The target is a DUF6894 domain-containing protein from Rhizobiaceae: MTRYFFHICSRAERIEDREGADFNTLNAALDDARLAAREILAEDVRKGQVDETRMFEIVDESGRLVARMPFSDAIN

The starting binder is a nanobody (VHH): QVQLVESGGGLVQAGGSLRLSCAASGATFDIDLMTWFRQAPGKEREFVAAVNLEFGRTTYLPSVKGRFTISRDNAKNTVYLQMSSLKPEDTAVYYCGGVEANKVTIILDAEYWGQGTQVTVSS

Co-folded model of the target and the binder:
Amino acid sequence: MTRYFFHICSRAERIEDREGADFNTLNAALDDARLAAREILAEDVRKGQVDETRMFEIVDESGRLVARMPFSDAIN
Amino acid sequence: QVQLVESGGGLVQAGGSLRLSCAASGATFDIDLMTWFRQAPGKEREFVAAVNLEFGRTTYLPSVKGRFTISRDNAKNTVYLQMSSLKPEDTAVYYCGGVEANKVTIILDAEYWGQGTQVTVSS
Repeated sequence: MTRYFFHICSRAERIEDREGADFNTLNAALDDARLAAREILAEDVRKGQVDETRMFEIVDESGRLVARMPFSDAIN
Repeated sequence: QVQLVESGGGLVQAGGSLRLSCAASGATFDIDLMTWFRQAPGKEREFVAAVNLEFGRTTYLPSVKGRFTISRDNAKNTVYLQMSSLKPEDTAVYYCGGVEANKVTIILDAEYWGQGTQVTVSS
């Protein structure tokens, strides 16, 4: 189990994930990030506020950047 | 194709400083993140630093934060790693890597990376 943090980054801002979540593999963390991105995009659509530049920066508990996932890729 | 060429490595005393360069050439228009990795003999490659080329945001391995600074010169398609307060454990081959925008990327599997430059820190 490794804890990963899912920071939301965009042109305008960085929203840090201070809680994180534990996963057995990085691929499992990426699968969860994809689902979370879909939920966030759905909420943005309801609010009429879509930021095309958003992505997850996925960081491990040692502070290493281990993956990036553009929100746009979550709906492909 | 994107080509990355590292330079600036060498032998330096502990506590010293060194500046690495990574020159990018070719079809670089889709690259939005530049990274530095390192690999010591007998060890796995590890992430060191990254800079987002559009927003300028940086990320560092905690053990180098405050000692290393990643920066860029977009006009020259060049990224730098300024290393200070070097320690023997920083000894490694340093590689730069490039990540395409709009793709899910596992950072250690960066699509483009160079051949590396040796950094040796003596006691």

The site centres on a target strand running from Val66 to Pro70 and the loop leading into it. Helical residues Leu26, Leu30 and Asp73 lie beside the binder's CDR3, while Arg11, Thr53, Met55 and Glu57 lie near CDR2. Residues are numbered sequentially along each chain, not by an antibody scheme.

Every structure and binding outcome here is a computational prediction, not a measurement. Each mutant is made from, and compared with, the best binder so far, called the incumbent.

## Mutant 1: position 52

Asn52→Asp puts a negative charge on a CDR2 residue that only grazes target Arg68. Predicted affinity is essentially unchanged, and the starting design stays. The aspartate finds no steady partner, so proximity to an arginine evidently does not ensure a salt bridge.

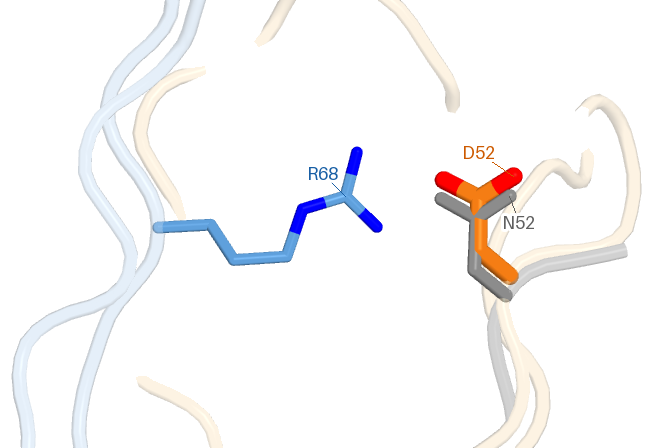
Asn52→Asp near target Arg68, with the old side chain in gray, the new one in orange and target residues in blue. These views use one predicted model apiece and draw its polar contacts as dashes; the text counts only contacts that most of the models share.

## Mutant 2: position 107

In CDR3, Ile107 rests against target Leu65, Val66 and Ala67 and pairs its backbone with Val66. Ile107→Tyr gives a poorer predicted binder and is dropped. The complex cannot be modelled with confidence; perhaps the ring is too bulky for a spot where the backbones meet.

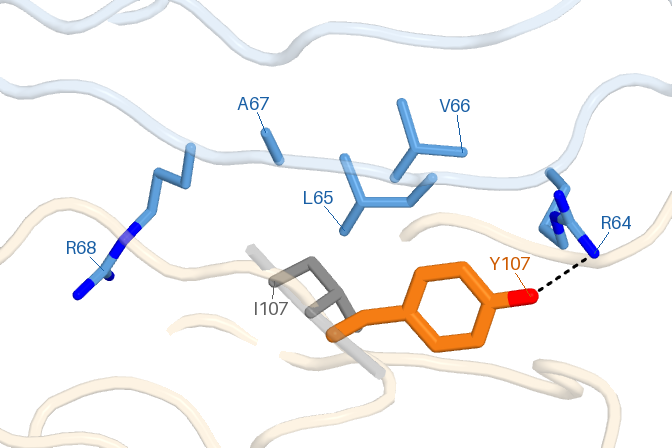
Ile107→Tyr beside target residues Arg64 through Arg68.

## Mutant 3: position 54

Glu54→Asp shortens a CDR2 side chain that forms a salt bridge with target Arg11. Predicted binding stays about level, and the change is not kept. Asp54 holds no lasting contact, which suggests that the bridge contributes little.

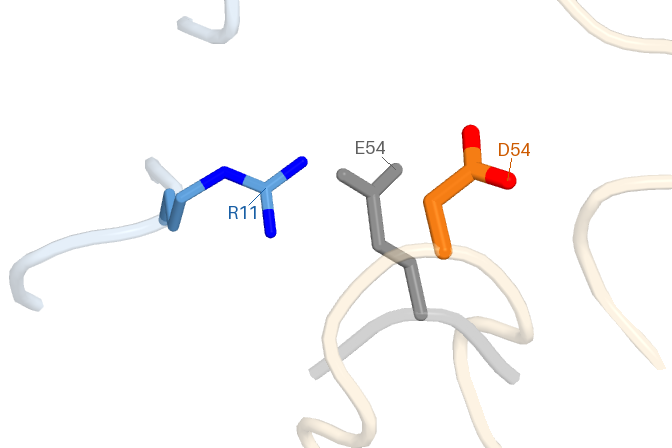
Glu54→Asp next to target Arg11.

## Mutant 4: position 107

Ile107→Leu moves the branch point of the side chain lying on target Leu65, Val66 and Ala67. Predicted affinity increases sharply, and this becomes the incumbent. Leucine keeps the Leu65 and Val66 packing and the backbone hydrogen bond, but gives up Ala67. The contacts alone do not explain the gain; branching farther from the backbone may simply fit better.

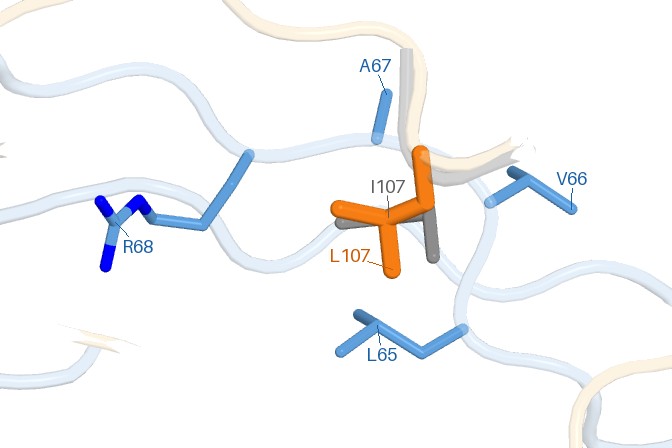
Ile107→Leu against target Leu65, Val66, Ala67 and Arg68.

## Mutant 5: positions 54, 59 and 107

Glu54→Gln neutralizes the partner of target Arg11, Thr59→Asn alters a light contact with target Arg14 and Glu57, and Leu107→Ala trims the side chain on target Leu65 and Val66. The mutant is a far poorer predicted binder and is discarded. No reliable binding mode emerges. Lost packing at 107 is a plausible cause, though it is not isolated.

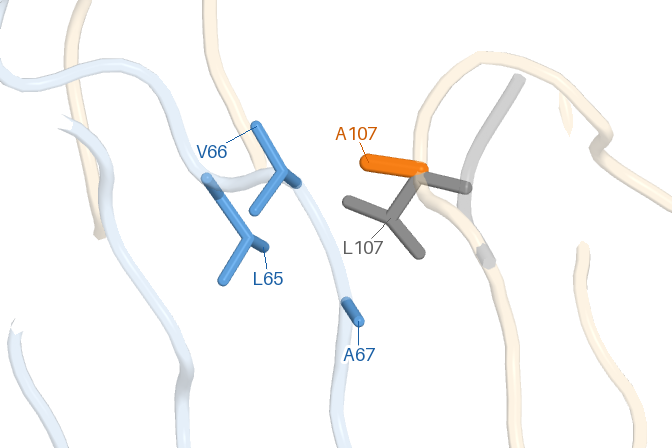
Leu107→Ala beside target Leu65, Val66 and Ala67.

## Mutant 6: position 57

The binder's Arg57, in CDR2, hydrogen-bonds to the backbone of target Ser10 and Glu13. Arg57→Ser is predicted to stabilize the complex and is carried forward. Serine merely brushes target Glu57, but the binder's Phe55 trades target Thr53 for Cys9 and Met55. Removing the long arginine may let the loop settle, outweighing the lost hydrogen bonds.

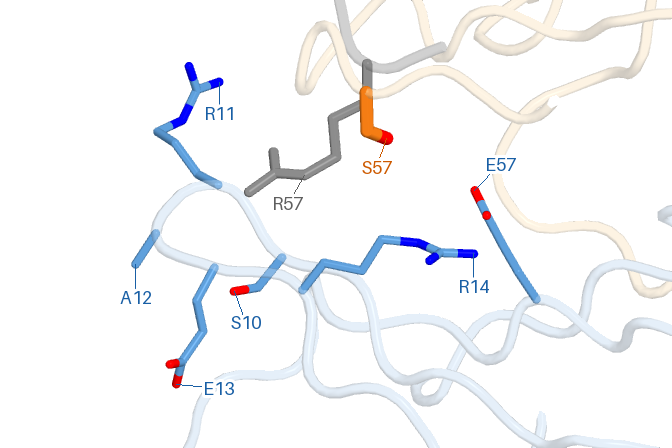
Arg57→Ser with target Ser10 through Arg14 and Glu57.

## Mutant 7: positions 54, 55 and 103

Glu54→Arg reverses the charge facing target Arg11, Phe55→Val removes the ring lying on target Cys9, Ser10, Arg11 and Met55, and Lys103→Asn alters a residue skimming target Arg68 and Pro70. Predicted affinity decreases steeply, so the incumbent stands. Arg54 bonds to Arg11 through a backbone contact and packs on target Thr53 and Met55, but its charge comes close to Arg68. Val55 retains only Ser10 and Arg11. Repulsion may contribute, although the changes cannot be separated.

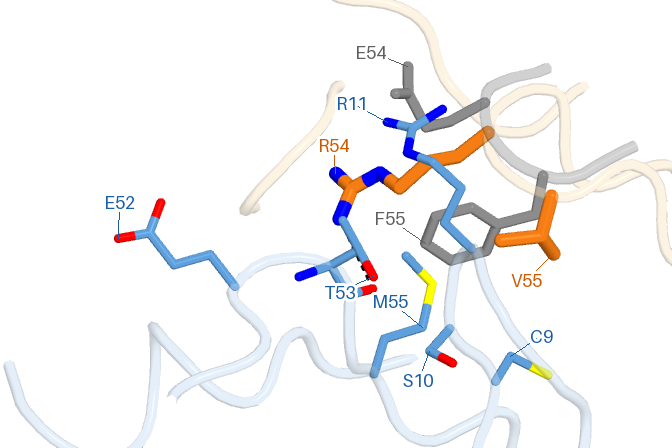
Phe55→Val and Glu54→Arg among target Cys9, Ser10, Arg11, Glu52, Thr53 and Met55.

## Mutant 8: positions 50, 55 and 106

Ala50→Pro alters a marginal contact with target Leu65, Phe55→Asp puts a charge on the patch around target Cys9 and Met55, and Ile106→Gly removes the side chain touching target Leu26 and Leu30. Together they are expected to reduce affinity greatly and are rejected. The binder's placement becomes uncertain. Two hydrophobic contacts are stripped, and proline may distort a strand; any of these could be responsible.

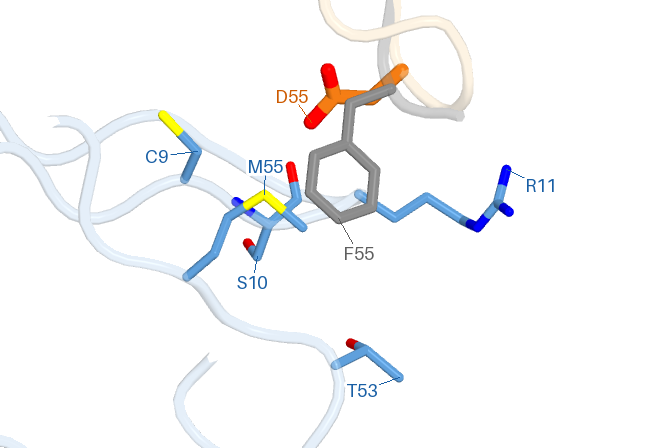
Phe55→Asp, laid onto the earlier design's pose, with target Cys9, Ser10, Arg11, Thr53 and Met55.

## Mutant 9: position 32

Asp32, in CDR1, forms a salt bridge with target Arg68, and Asp32→Glu lengthens it by a methylene. This is predicted to destabilize the complex markedly and is not adopted. The bridge survives, and Phe55 even regains target Thr53, so the contacts leave the loss unexplained. The shorter side chain may hold Arg68 in a better geometry.

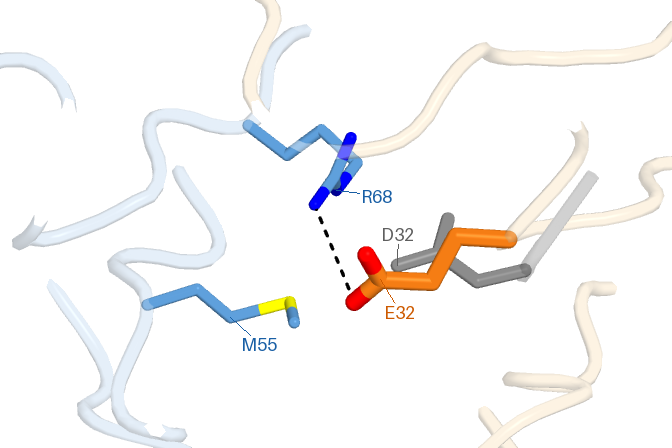
Asp32→Glu with target Met55 and Arg68.

## Mutant 10: positions 32, 100 and 101

Three residues around target Arg68 change: Asp32→Asn at the salt bridge, Glu100→Asp at a backbone hydrogen bond, and Ala101→Val at a glancing contact. Predicted affinity decreases heavily, and the mutant is set aside. Asn32 offers only a neutral hydrogen bond, Asp100 loses steady contact, and Val101 remains peripheral. A weaker hold on Arg68 is the likely cost, with no single change proven responsible.

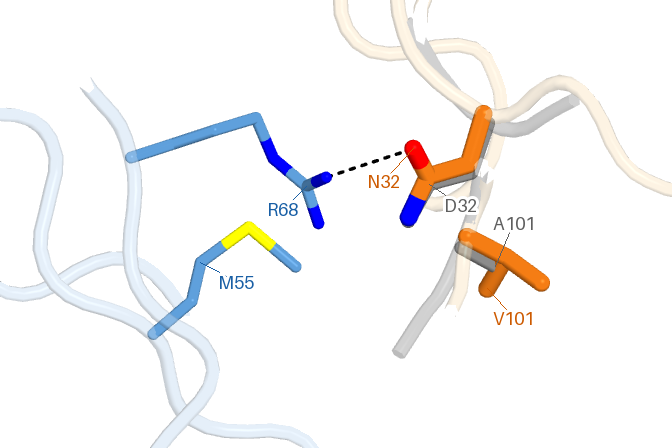
Asp32→Asn and Ala101→Val near target Met55 and Arg68.

## Mutant 11: positions 55, 102 and 104

Phe55→Leu shrinks the side chain on target Cys9, Ser10, Arg11 and Met55. Asn102→Gly removes one that grazes target Arg68, Pro70 and Ser72, and Val104→Thr adds a hydroxyl where valine meets target Leu30, Met69 and Asp73. The result is a better predicted binder, and all three changes enter the incumbent.

Leu55 keeps Ser10 and Arg11, while Gly102 makes only light contact. Thr104 leaves Leu30, stays on Met69, and gains both side-chain and backbone hydrogen bonding to Asp73. That polar pairing is an attractive explanation, but the credit belongs to the set.

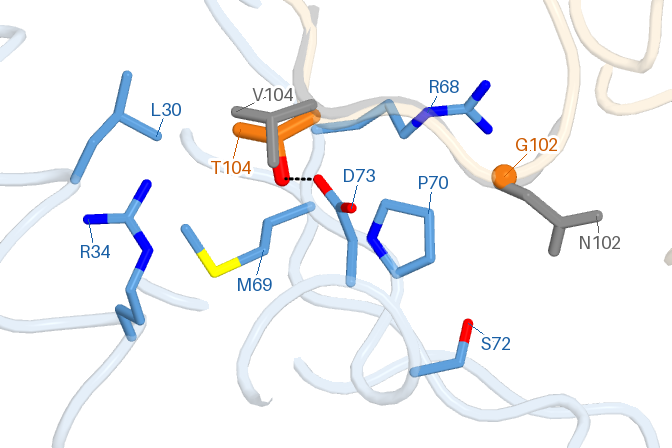
Val104→Thr and Asn102→Gly with target Leu30, Arg34, Arg68, Met69, Pro70, Ser72 and Asp73.

## Mutant 12: positions 57, 105 and 107

Ser57→Gly alters a faint contact with target Glu57, while Thr105→Ala and Leu107→Gly cut back the residues whose backbones pair with target Arg68 and Val66. The combination is predicted to destabilize the complex severely and goes no further. No dependable pose is found. Both alanine and glycine favor strands less than the residues they replace, and the Leu107 packing is gone, so CDR3 may lose its register.

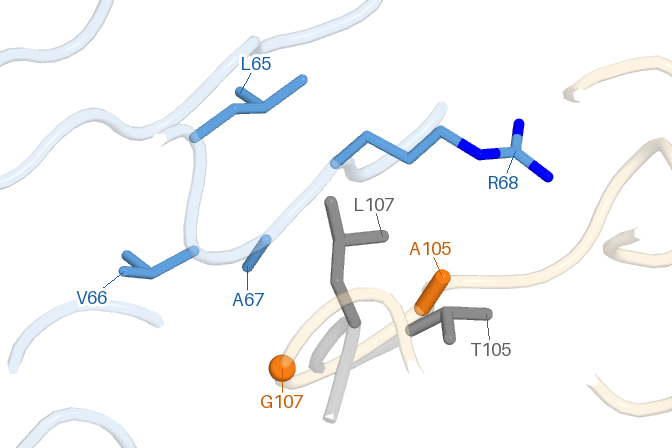
Leu107→Gly and Thr105→Ala along target Leu65 through Arg68.

## Mutant 13: position 106

Ile106→Leu swaps isomers at the CDR3 contact with target Leu26 and Leu30. Predicted affinity decreases sharply, and isoleucine stays. Leucine touches the same residues, so the contacts offer no explanation. Isoleucine's β-branched shape may suit this helix face, or the extended backbone, better.

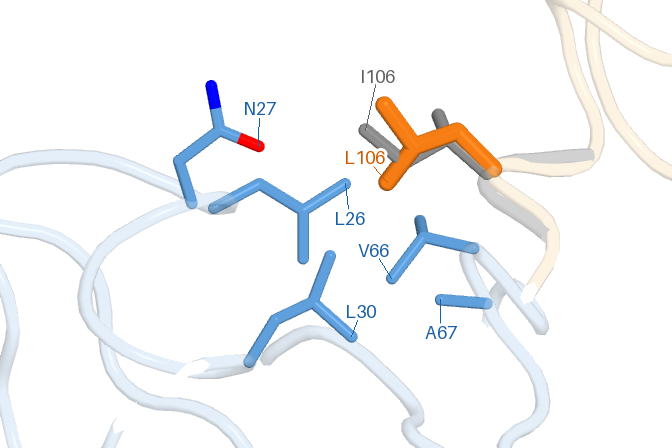
Ile106→Leu with target Leu26, Asn27, Leu30, Val66 and Ala67.

## Mutant 14: positions 54, 101 and 107

Glu54→Asp shortens a residue now making a backbone hydrogen bond with target Arg11, Ala101→Lys adds charge at the fringe of target Arg68, and Leu107→Ile restores the original residue on target Leu65 and Val66. This is a poorer predicted binder and is not retained. Asp54 and Lys101 only graze their neighbours, and Ile107 regains target Ala67. Given mutants 3 and 4, the reversion is the likeliest cause, though the lysine is never tested alone.

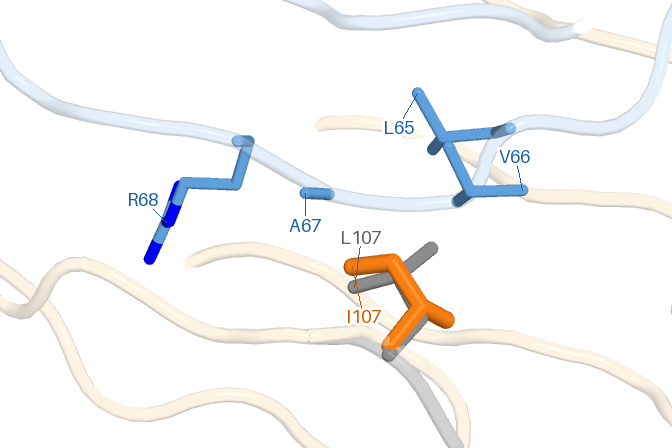
Leu107→Ile against target Leu65, Val66, Ala67 and Arg68.

## Mutant 15: positions 50, 102 and 106

Ala50→Gly and Gly102→Val alter light contacts, the first with target Leu65 and the second with target Arg68, Pro70 and Asp73. Ile106→Asn makes the partner of target Leu26 and Leu30 polar. These changes are expected to reduce affinity substantially, leaving the incumbent in place. Asn106 loses Leu30 and barely reaches Leu26, and the CDR2 hydrogen bonds to target Arg11 and Glu57 disappear. Some packing appears elsewhere, but it probably cannot replace the hydrophobic contact with the helix.

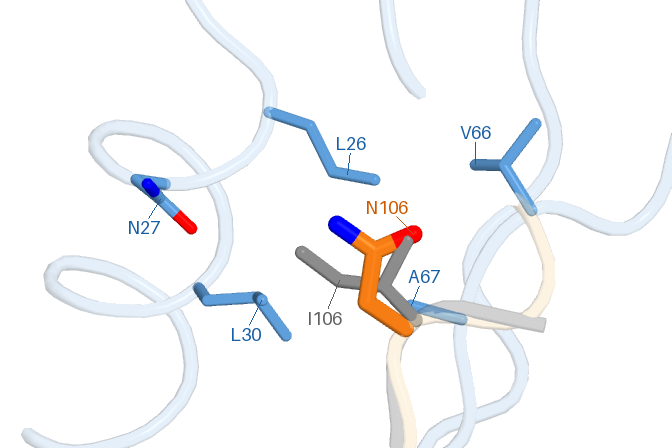
Ile106→Asn with target Leu26, Asn27, Leu30, Val66 and Ala67.

## Mutant 16: position 55

Leu55→Val shortens the CDR2 side chain on target Ser10 and Arg11. Predicted affinity hardly moves, so leucine remains. Valine holds the same contacts, while Asn52 picks up target Met55 and Ser57 hydrogen-bonds to target Glu57. This tolerance hints that mutant 7 suffered mainly from its other changes, although its background differed.

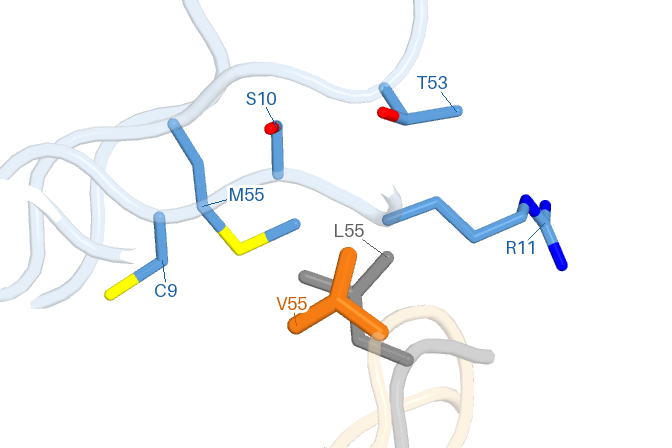
Leu55→Val with target Cys9, Ser10, Arg11, Thr53 and Met55.

## Mutant 17: position 32

Asp32→Leu replaces the carboxylate paired with target Arg68 by a hydrocarbon. The mutant is a much poorer predicted binder and is dropped. Leu32 packs against target Met55 and Arg68, and the binder's Leu33 and Val99 also close on the arginine, apparently without compensating. Taken with the glutamate result, this suggests that both charge and length matter.

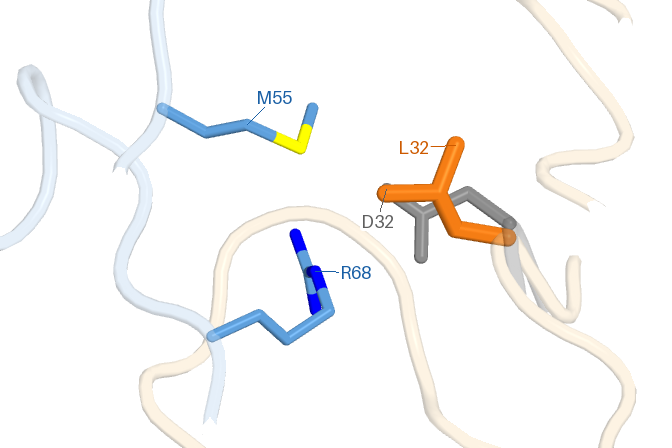
Asp32→Leu with target Met55 and Arg68.

## Mutant 18: position 55

Leu55→Ile tries another branching pattern against target Ser10 and Arg11. Predicted binding is about the same, and the incumbent is kept. Isoleucine additionally reaches target Cys9 and Thr53 to no evident benefit, so this patch seems indifferent to exact aliphatic shape.

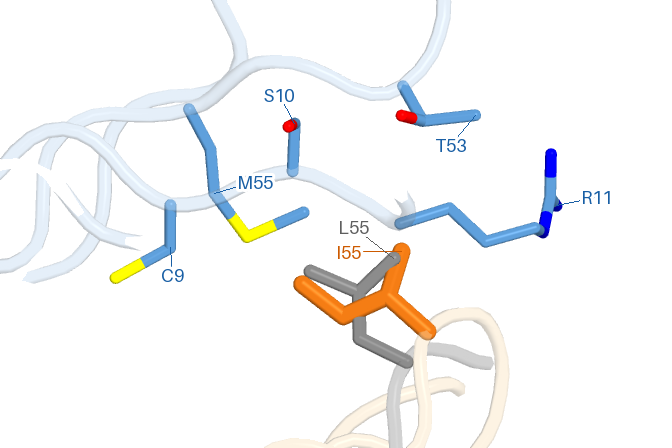
Leu55→Ile with target Cys9, Ser10, Arg11, Thr53 and Met55.

## Mutant 19: positions 52, 54 and 103

Asn52→Arg enlarges a residue grazing target Met55, while Glu54→Arg and Lys103→Arg alter residues with backbone hydrogen bonds to target Arg11 and Arg68, respectively. Predicted affinity decreases drastically, and none is kept. The complex has no well-defined arrangement. Added bulk and positive charge facing the target's arginines are plausible causes, echoing mutant 7.

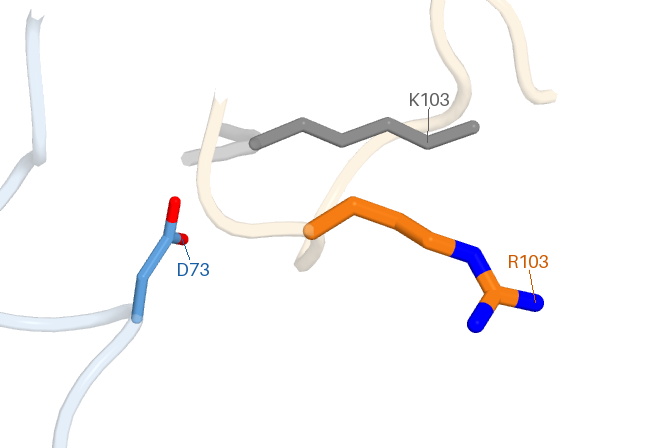
Lys103→Arg near target Asp73.

## What the target favors

The best design overall is mutant 11, which carries Phe55→Leu, Arg57→Ser, Asn102→Gly, Val104→Thr and Ile107→Leu. It is a far better predicted binder than the start, with a confidently modelled interface.

Its sequence is: QVQLVESGGGLVQAGGSLRLSCAASGATFDIDLMTWFRQAPGKEREFVAAVNLELGSTTYLPSVKGRFTISRDNAKNTVYLQMSSLKPEDTAVYYCGGVEAGKTTILLDAEYWGQGTQVTVSS

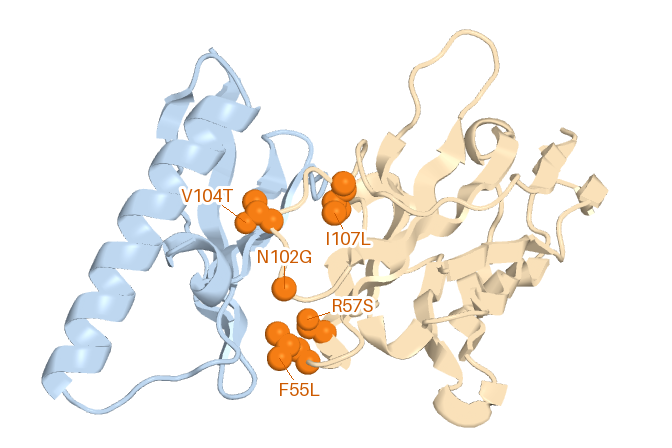
The final complex, with the target in pale blue, the binder in pale orange and side chains that differ from the start as orange spheres.

The predictions favor a CDR3 that pairs with the target strand, binder Thr105 with Arg68 and Leu107 with Val66. Hydrophobic shape matters here: isoleucine is preferred at 106, against target Leu26 and Leu30, and leucine at 107, against Leu65 and Val66. Threonine at 104 suits the mixed surface of target Met69 and Asp73, though it was never tested alone.

Target Arg68 is best served by aspartate at binder position 32, supported by backbone hydrogen bonds involving Glu100 and Lys103. CDR2 is more forgiving: leucine, valine or isoleucine serves at 55, and serine is favored over arginine at 57.

The predictions argue against replacing Asp32, exchanging the isomers at 106 or 107, or putting tyrosine at 107. With less certainty, since the changes came in groups, they also disfavor tiny side chains at 106 and 107, polar ones at 106, and new arginines in CDR2 facing the target's own.